# A nanobody against a 3'-phosphate/5'-hydroxy nucleic acid ligase

The surface this nanobody covered was a short helix with neighbouring loops and a strand, on a 3'-phosphate/5'-hydroxy nucleic acid ligase from a marine sediment metagenome. All structures and outcomes here were computed, not measured, and real binding may differ.

Target, possibly one domain of the enzyme: MIKLRYEVNKISDYKWEIPKGQKEGMKVPCIIFANEDLLIKADQDNALEQVVNVATLPGVVKASFAICP

Starting nanobody: EVQLVESGGGVVQPGGSLRLSCAASGSDFRFNIMAWYRQAPGKQRELVALIIAYFITFSADSVKGRFTISRVNAKDTVYLQMNSLRPEDTALYYCYMMDNSGGIHGDYWGQGTLVTVSS

Modelled complex:
């Protein structure tokens, strides 16, 4: 069982969601396009924390990300 | 001390291209959010594109398909390739870095580089 720092909901095989309530100040949920292996690697590199931080930025109206191999 | 220096702005006709550069120093570039914002006269500063680590990129819907963000970690430099430029892209473009390493949050801005798209 692989544990991620944030609750990450699987929408489809290549689409994932971090719900808005995962950090105070999130204005939008985070949508991540990746396979499972890339998602796990991104979490190990602390990139999911930075994705969540983007959702707190002034002026953000959508937080949608693609992980490129 | 973190410093961001933008370059590459200029005057270009509609349909043209420019590449903006942002040289970063004073931080571990690998673990930071790097982004381009822009601000047109009389408008609020808006997020244009961002890149997180080596893998994750984002562009605003207004520039999707026309602007591409990239980074070269060996040079501590982020680029914004702007193609098919339109008059509404005229703005002061800012490099931005969010440094969250070591549990200390820092927001850093460059001075801006002006892009003018006019016929």
């Amino acid at each position: 069982m692989i544990k991620l720092r944030y609750e990450v909901n699987k929408i489809s095989d290549y689409k994932w969601e971090i719900p808005k309530g995962q950090k105070e100040g999130m204005k939008v949920p985070c949508i991540i396009f990746a396979n499972e292996d890339l998602l796990i690697k991104a979490d190990q590199d602390n990139a999911l924390e930075q994705v969540v931080n983007v959702a707190t930025l002034p002026g953000v109206v959508k937080a949608s990300f693609a992980i490129c191999p | 001390e973190v410093q961001l220096v933008e370059s590459g702005g200029g005057v270009v006709q509609p349909g043209g291209s420019l590449r903006l550069s942002c040289a970063a120093s004073g931080s571990d570039f690998r673990f930071n959010i790097m982004a381009w914002y822009r601000q047109a006269p009389g408008k609020q500063r808006e997020l244009v594109a961002l890149i997180i680590a080596y893998f994750i990129t984002f562009s605003a819907d207004s520039v999707k398909g026309r602007f591409t963000i990239s980074r070269v970690n060996a040079k501590d430099t982020v680029y914004l390739q702007m193609n098919s430029l339109r008059p509404e892209d005229t703005a002061l473009y800012y490099c931005y870095m969010m440094d969250n390493s070591g549990g200390i949050h820092g927001d850093y801005w460059g001075q801006g580089t002006l892009v003018t798209v006019s016929s």

Numbering is sequential along each chain, with no antibody scheme. Substitutions are always in the binder, and ligase residues are marked as the target's.

## CDR2 and CDR3 along the helix

The first candidate combined Leu50→His and Ala53→Leu in CDR2 with Met98→Gln in CDR3. The starting design had no reliable pose, so the old contacts were unknown. The variant was predicted to bind more avidly and became the best design so far. His50 lay against target Val54 and Leu57, Leu53 grazed target Ala47 and Gln50, and Gln98 hydrogen-bonded to target Thr56. Pairing nonpolar contact with a polar anchor may have settled the pose.

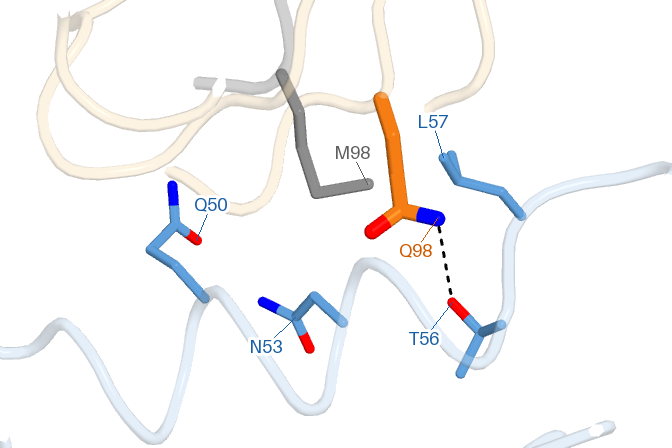
Met98→Gln near target Gln50, Asn53, Thr56 and Leu57, with the old side chain gray, the new one orange and the target blue. The close-ups each come from a single predicted structure, whose polar contacts are dashed; the discussion ignores those that don't recur across predictions.

Next came Tyr54→Leu and Phe55→Gly, at CDR2 positions without stable contacts, and Asn100→Gln in CDR3, where Asn brushed target Asn53. Together they likely made a looser binder and were dropped. Leu54 reached target Ala47 and Leu53 gained contacts, while binder Asn32 lost a backbone hydrogen bond to target Gln50. These mixed changes did not clearly explain the result.

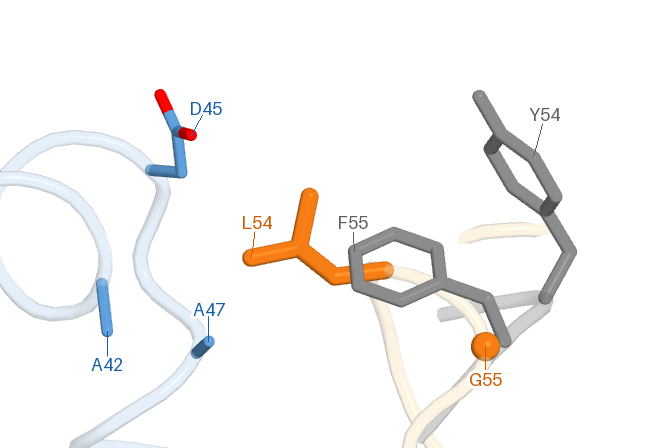
Tyr54→Leu and Phe55→Gly near target Ala42, Asp45 and Ala47, with the old binder laid onto the new pose.

Phe55→Gly returned alongside Phe58→Gln in CDR2 and Gly106→Thr in CDR3. Of the old residues, only Phe58 touched the target, lightly, at Phe65. The set seemed to enhance predicted affinity and was kept. Gln58 rested on target Phe65 and hydrogen-bonded to the backbone of target Ala63 and Phe65, while Gly55 and Thr106 made no lasting contact. An amide can satisfy exposed backbone groups as a phenyl ring cannot, which may have helped.

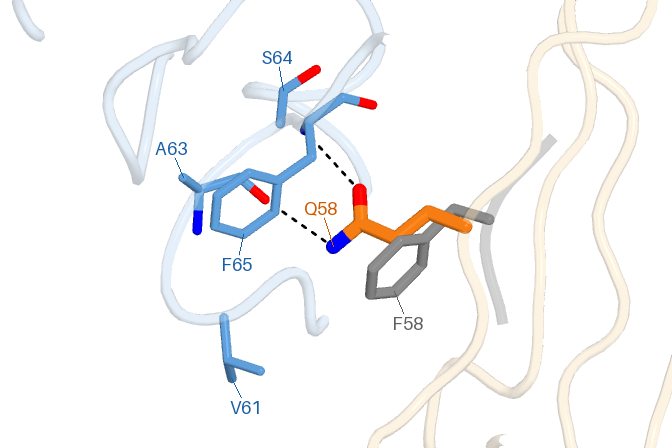
Phe58→Gln beside target Ala63, Ser64 and Phe65.

His50→Asn and Asn100→Gln replaced a ring lying on target Val54 and Leu57 and an amide grazing target Asn53. The computed call was that binding was down, so the pair was discarded. Asn50 kept both neighbours and Gln100 settled against target Asn53, but CDR1 rearranged its bonds to target Gln50, and Gln58 lost its bond to target Ala63. The smaller Asn may have supported the pose less well.

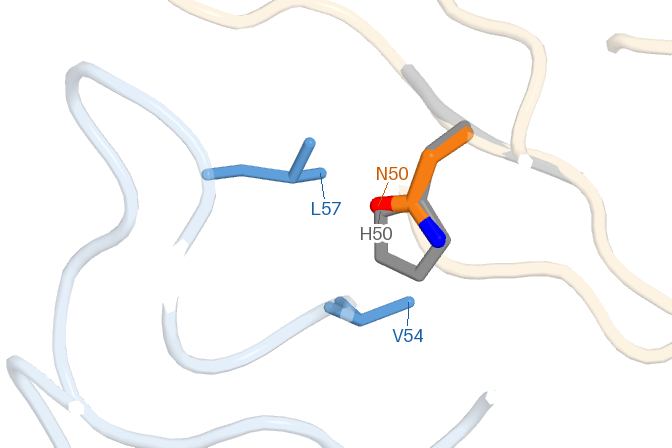
His50→Asn beside target Val54 and Leu57.

The next candidate carried Tyr54→Ser, Gln98→Leu and Asn100→Tyr. Tyr54 by now hydrogen-bonded to target Asp45 and covered target Ala47 and Pro69. Gln98 bonded to target Thr56, and Asn100 brushed target Asn53. Modelled binding was greatly weakened, and the set was dropped. Ser54 only skimmed the surface, and Leu98 could not hydrogen-bond, although Tyr100 picked up target Thr56. Lost bulk at 54 and lost polarity at 98 were both plausible costs.

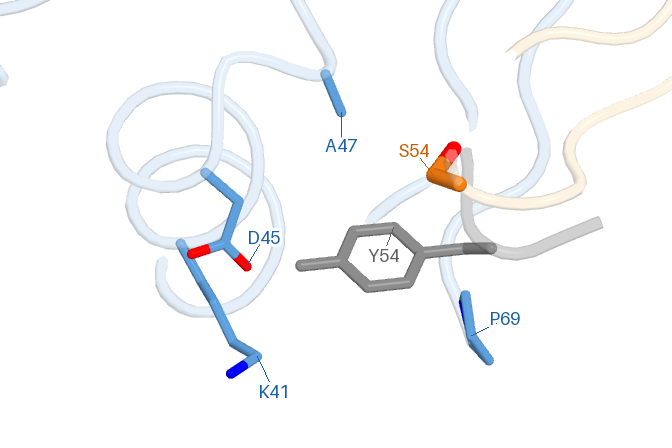
Tyr54→Ser near target Asp45, Ala47 and Pro69.

Tyr54→Leu and Asn100→Gln were then tried with His105→Leu in CDR3. The first two positions had the contacts just described, and His105 had no stable partner. This variant was expected to bind more avidly and became the best design so far. Leu54 stayed on target Ala47 and Pro69, so the tyrosine's hydrogen bond seemed dispensable. Gln100 hydrogen-bonded to target Asn53 and Leu105 leaned on the same residue, probably extending CDR3's hold. The first two substitutions had earlier been part of a losing set, so context evidently mattered.

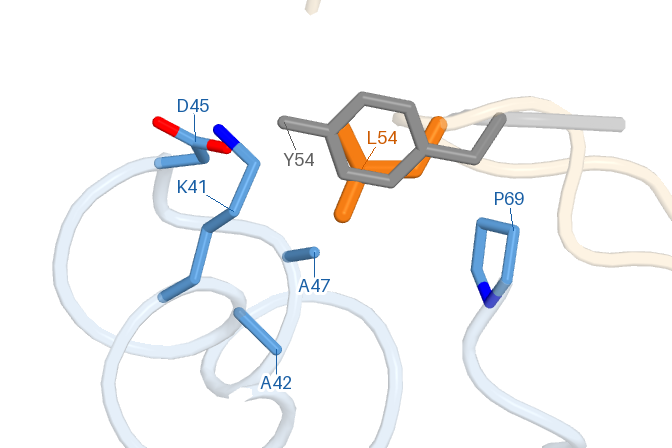
Tyr54→Leu among target Ala42, Asp45, Ala47 and Pro69.

## The helix face and the adjoining strand

Ile33→Val in CDR1 came with Gln58→Ile and, in CDR3, Asp107→Asn. Ile33 had spanned target Asn53, Val54 and Leu57, Gln58 had bonded to the backbone of target Phe65, and Asp107 had grazed target Pro58. Predicted binding was much looser, and none was kept. Val33 no longer reached target Asn53, Ile58 touched target Phe65 without the bond, and Asn107 had no steady partner. Shortening a central side chain may have loosened the fit.

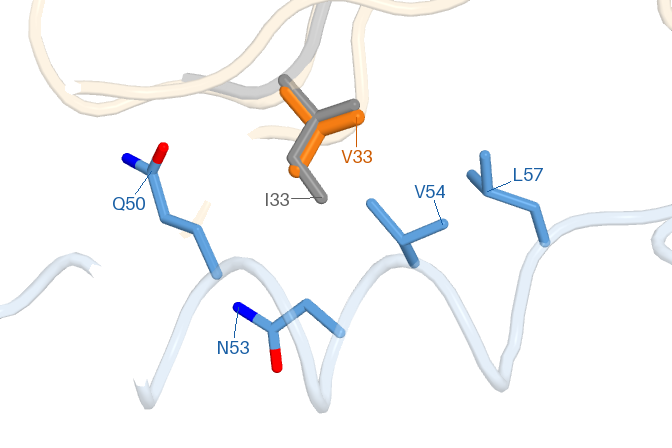
Ile33→Val against target Asn53, Val54 and Leu57.

Leu54→Asp, Gln58→Asp and Gln98→Leu replaced the residue on target Ala47 and Pro69 and the amides bonding to target Phe65 and Thr56. They seemed to diminish computed affinity sharply and were discarded. Both aspartates made only glancing contact, and Leu98 lay on target Asn53 and Leu57 without a hydrogen bond. A carboxylate probably suited neither the nonpolar patch nor the nearby target Asp45.

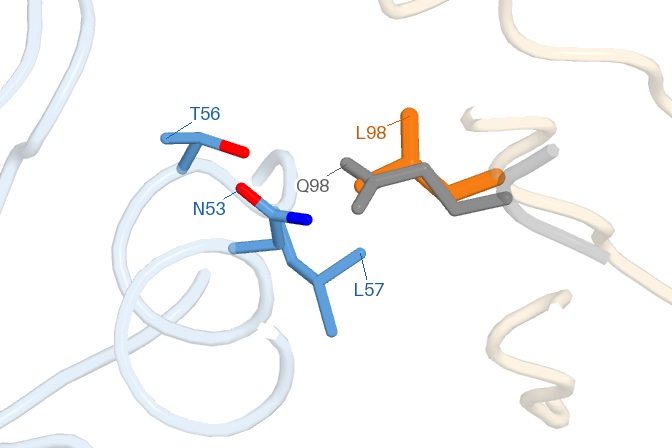
Gln98→Leu beside target Asn53, Thr56 and Leu57.

Leu53→Thr, Gln98→Ser and Gln100→Lys followed. Leu53 had covered target Asn46, Ala47 and Gln50, and the glutamines had bonded to target Thr56 and Asn53, respectively. The prediction put binding far down, and the set was dropped. Thr53 kept only a backbone bond to target Gln50, and Ser98 scarcely reached target Leu57. Lys100 formed a salt bridge with target Glu49, which apparently could not offset two shortened side chains.

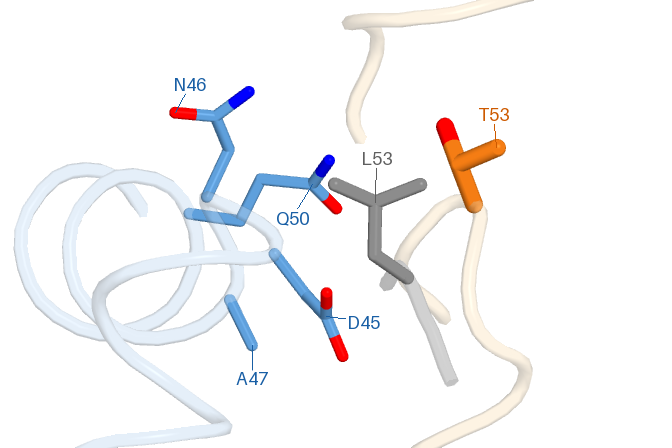
Leu53→Thr near target Asn46, Ala47 and Gln50.

His50→Leu, Ile52→Leu and Gln58→Phe all fell in CDR2, where the old residues met target Val54, target Gln50 and Val51, and target Phe65, respectively. Modelled binding was severely weakened, so they were left behind. Leu50 stayed on target Val54, but Leu52 shifted to target Val54 and Phe65, and Phe58 to target Lys62. Leu54 also came off its patch, suggesting that added hydrophobicity could not replace the loop's fit.

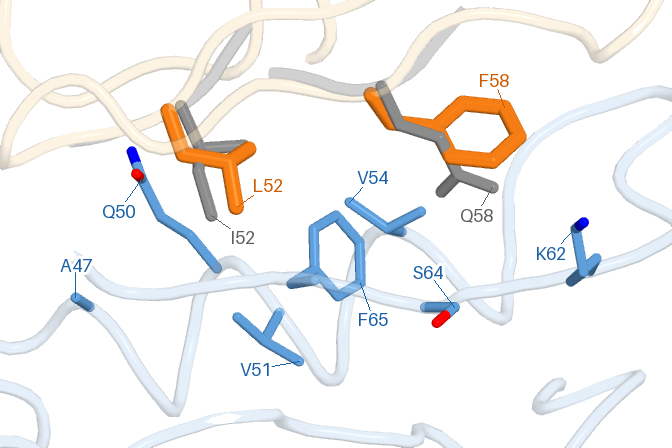
Ile52→Leu and Gln58→Phe with target Gln50, Val51, Val54, Lys62 and Phe65.

## CDR1 and its neighbours around target Gln50

Phe31→Thr in CDR1 joined Leu53→Pro and Gln98→Lys. Phe31 had brushed target Gln50, Leu53 had bonded to it through the backbone, and Gln98 had held target Thr56. The variant was predicted to bind far less avidly and was dropped. Thr31 had no stable contact, while Lys98 kept the bond to target Thr56. Pro53 lost its bond to target Gln50 and several CDR2 contacts vanished, perhaps because proline lacks a backbone NH and constrains the loop.

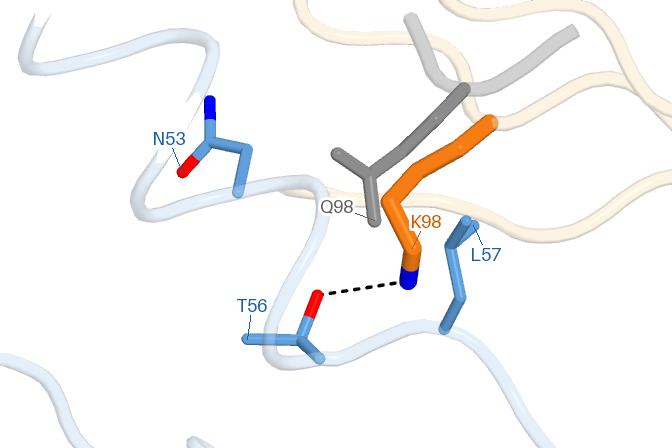
Gln98→Lys beside target Asn53, Thr56 and Leu57.

Phe31→Thr was next combined with Ile33→Ala and Gln98→Phe, altering the light contact with target Gln50, the side chain across target Asn53, Val54 and Leu57, and the partner of target Thr56. These likely made a much looser binder and were not kept. No reliable pose emerged, so any reason was a guess: alanine may have left a hollow, and phenylalanine offered no side-chain hydrogen bond.

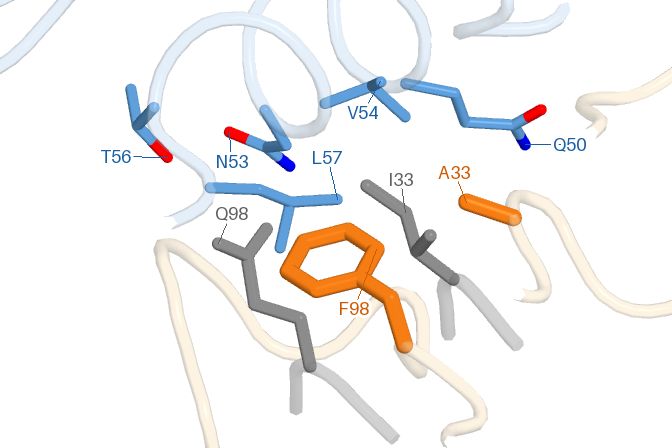
Gln98→Phe and Ile33→Ala with target Asn53, Val54, Thr56 and Leu57.

Ile33→Asn, Leu53→His and Ile56→Met changed two residues lying along the target helix and a third, in CDR2, that sat on target Ala66, Cys68 and Pro69. Predicted affinity seemed to fall steeply, and the candidate was discarded. Again there was no dependable pose. Replacing three branched aliphatic side chains with polar or flexible ones may have removed too much shape-matched surface.

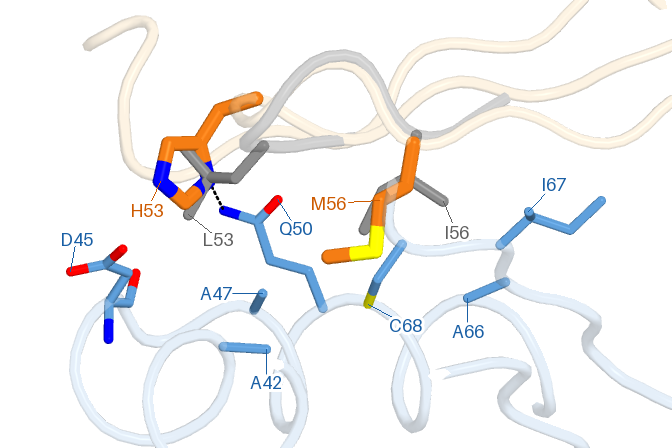
Ile56→Met and Leu53→His with target Ala47, Gln50, Ala66 and Cys68.

Phe31→Thr then appeared with Asp99→Glu in CDR3. Phe31 had only grazed target Gln50, and Asp99 had no lasting contact. The computed call was that binding was up, making this the best design so far. Thr31 formed a backbone hydrogen bond to target Gln50, and Gln100 gained a bond to target Glu49, though Gln58 lost its bond to target Phe65. Glu99 still had no steady partner. The smaller residue at 31 may have let CDR1 approach the helix, but neither substitution was tested alone.

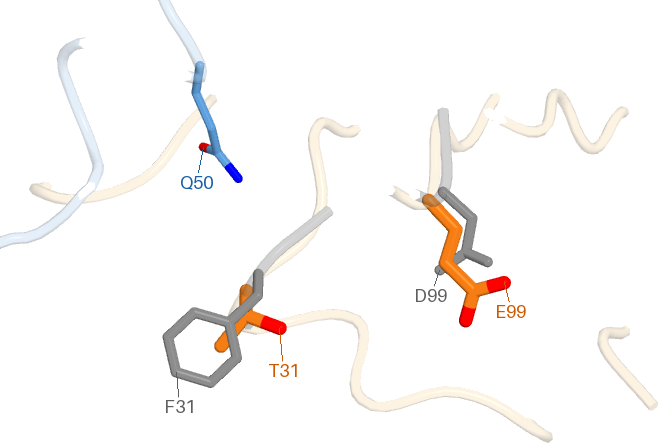
Phe31→Thr and Asp99→Glu, shown with target Gln50.

## The rim of the interface

Leu53→Arg, Gln58→Trp and Leu105→Ser replaced residues lying on target Asn46, Ala47 and Gln50, on target Phe65, and on target Asn53, respectively. Modelled binding was greatly weakened, and all were dropped. Arg53 kept leucine's contacts and added a bond to the backbone of target Asp45, and Trp58 stayed on target Phe65. However, Ser105 lost contact, and Gln100 lost its bond to target Glu49. Weaker CDR3 support may have contributed, but the contacts did not fully explain so large a drop.

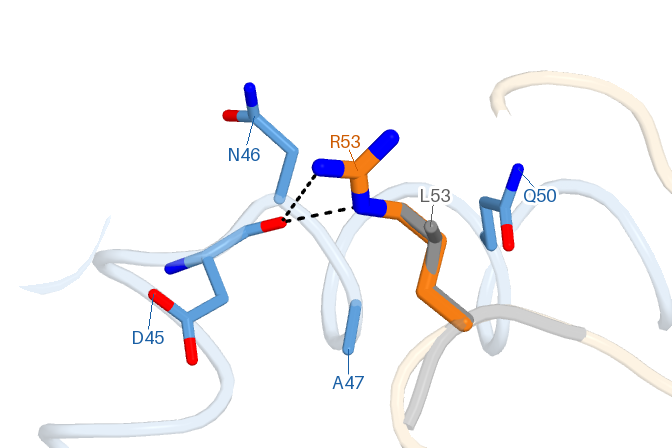
Leu53→Arg beside target Asp45, Asn46, Ala47 and Gln50.

Ile56→Tyr and Asp107→Tyr put rings where isoleucine had rested on target Ala66, Cys68 and Pro69 and aspartate had brushed target Pro58. The variant was expected to bind far less avidly and was discarded. Tyr56 touched only target Ile67, Tyr107 found no stable partner, and Leu53 slipped off target Asn46 and Ala47. The ring at 56 was possibly too large for its site.

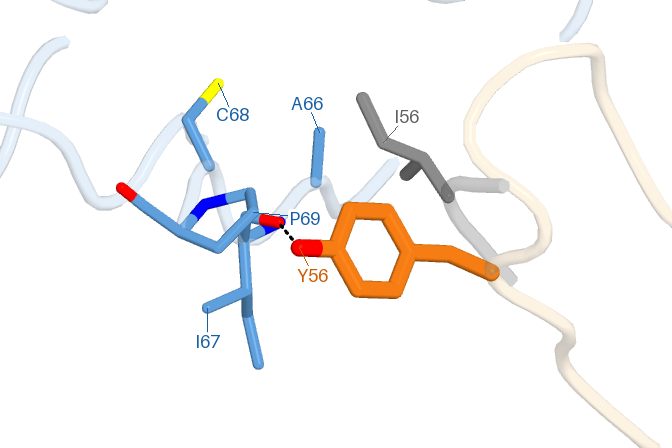
Ile56→Tyr near target Ala66, Ile67, Cys68 and Pro69.

Another candidate carried Ile33→Tyr, Leu54→Glu and Gln98→Lys. Ile33 now lay on target Gln50, Asn53 and Val54, Leu54 on target Ala42, Asp45, Ala47 and Pro69, and Gln98 on target Thr56 and Leu57. The set likely made a far looser binder and was dropped. No trustworthy pose remained, though crowding at 33 and a negative charge near target Asp45 were plausible causes.

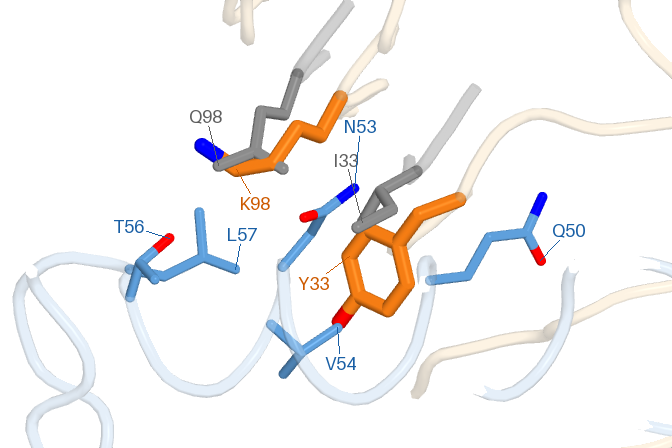
Ile33→Tyr and Gln98→Lys with target Gln50, Asn53, Val54, Thr56 and Leu57.

Thr31→Ser, Leu53→Phe and, in CDR3, Tyr96→Trp altered two residues with backbone bonds to target Gln50 and one resting on target Leu57. They seemed to diminish predicted affinity severely and were not kept. With no reliable pose the cause was unclear, although the larger rings may have crowded the interface.

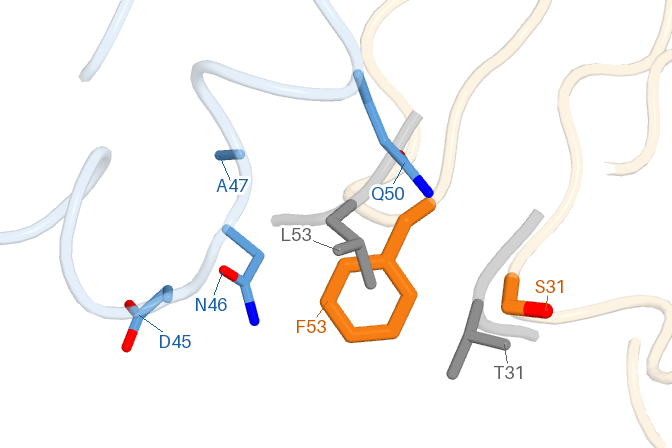
Leu53→Phe and Thr31→Ser with target Asn46, Ala47 and Gln50.

## What this target wants from a binder

The overall best was the candidate that added Phe31→Thr and Asp99→Glu. It had a confidently modelled interface and was predicted to bind far better than the start.

Final nanobody: EVQLVESGGGVVQPGGSLRLSCAASGSDFRTNIMAWYRQAPGKQRELVAHIILLGITQSADSVKGRFTISRVNAKDTVYLQMNSLRPEDTALYYCYMQEQSGGILTDYWGQGTLVTVSS

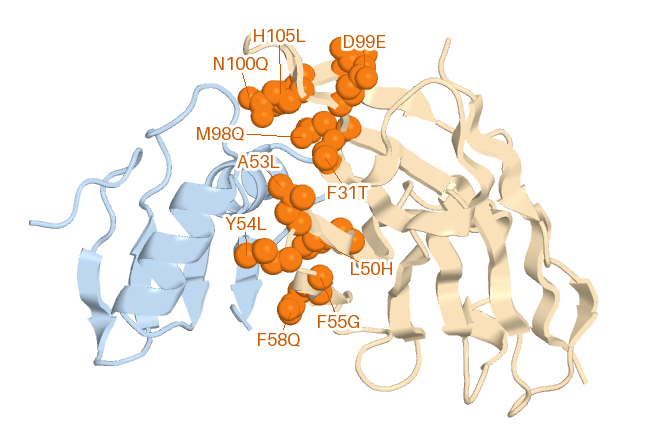
The whole final complex, with the target pale blue, the binder pale orange and side chains that differ from the start as orange spheres.

Substitutions always came in groups, so single-position preferences remain inferences. The predictions favored branched aliphatic side chains at the core: Ile33, Ile52 and Leu53 along the target helix, Leu54 on the patch around target Ala47 and Pro69, and Ile56 against target Ala66, Cys68 and Pro69. His50 covered target Val54, and Leu105 met target Asn53.

Around that core, they favored neutral polar residues: Gln98 bonding to target Thr56, Gln100 to target Glu49 and Asn53, and Gln58 lying on target Phe65. The backbones of Thr31 and Leu53 held target Gln50. Framework residues Tyr37, Leu47 and Asp61, never varied, met target Pro58, Val60 and Lys62, respectively.

The predictions argued against resizing Ile33, replacing Leu53 or Ile56, putting serine or an acid at 54, and giving up Gln58 or Gln98. An extra salt bridge or hydrogen bond was not enough in candidates that also lost close packing.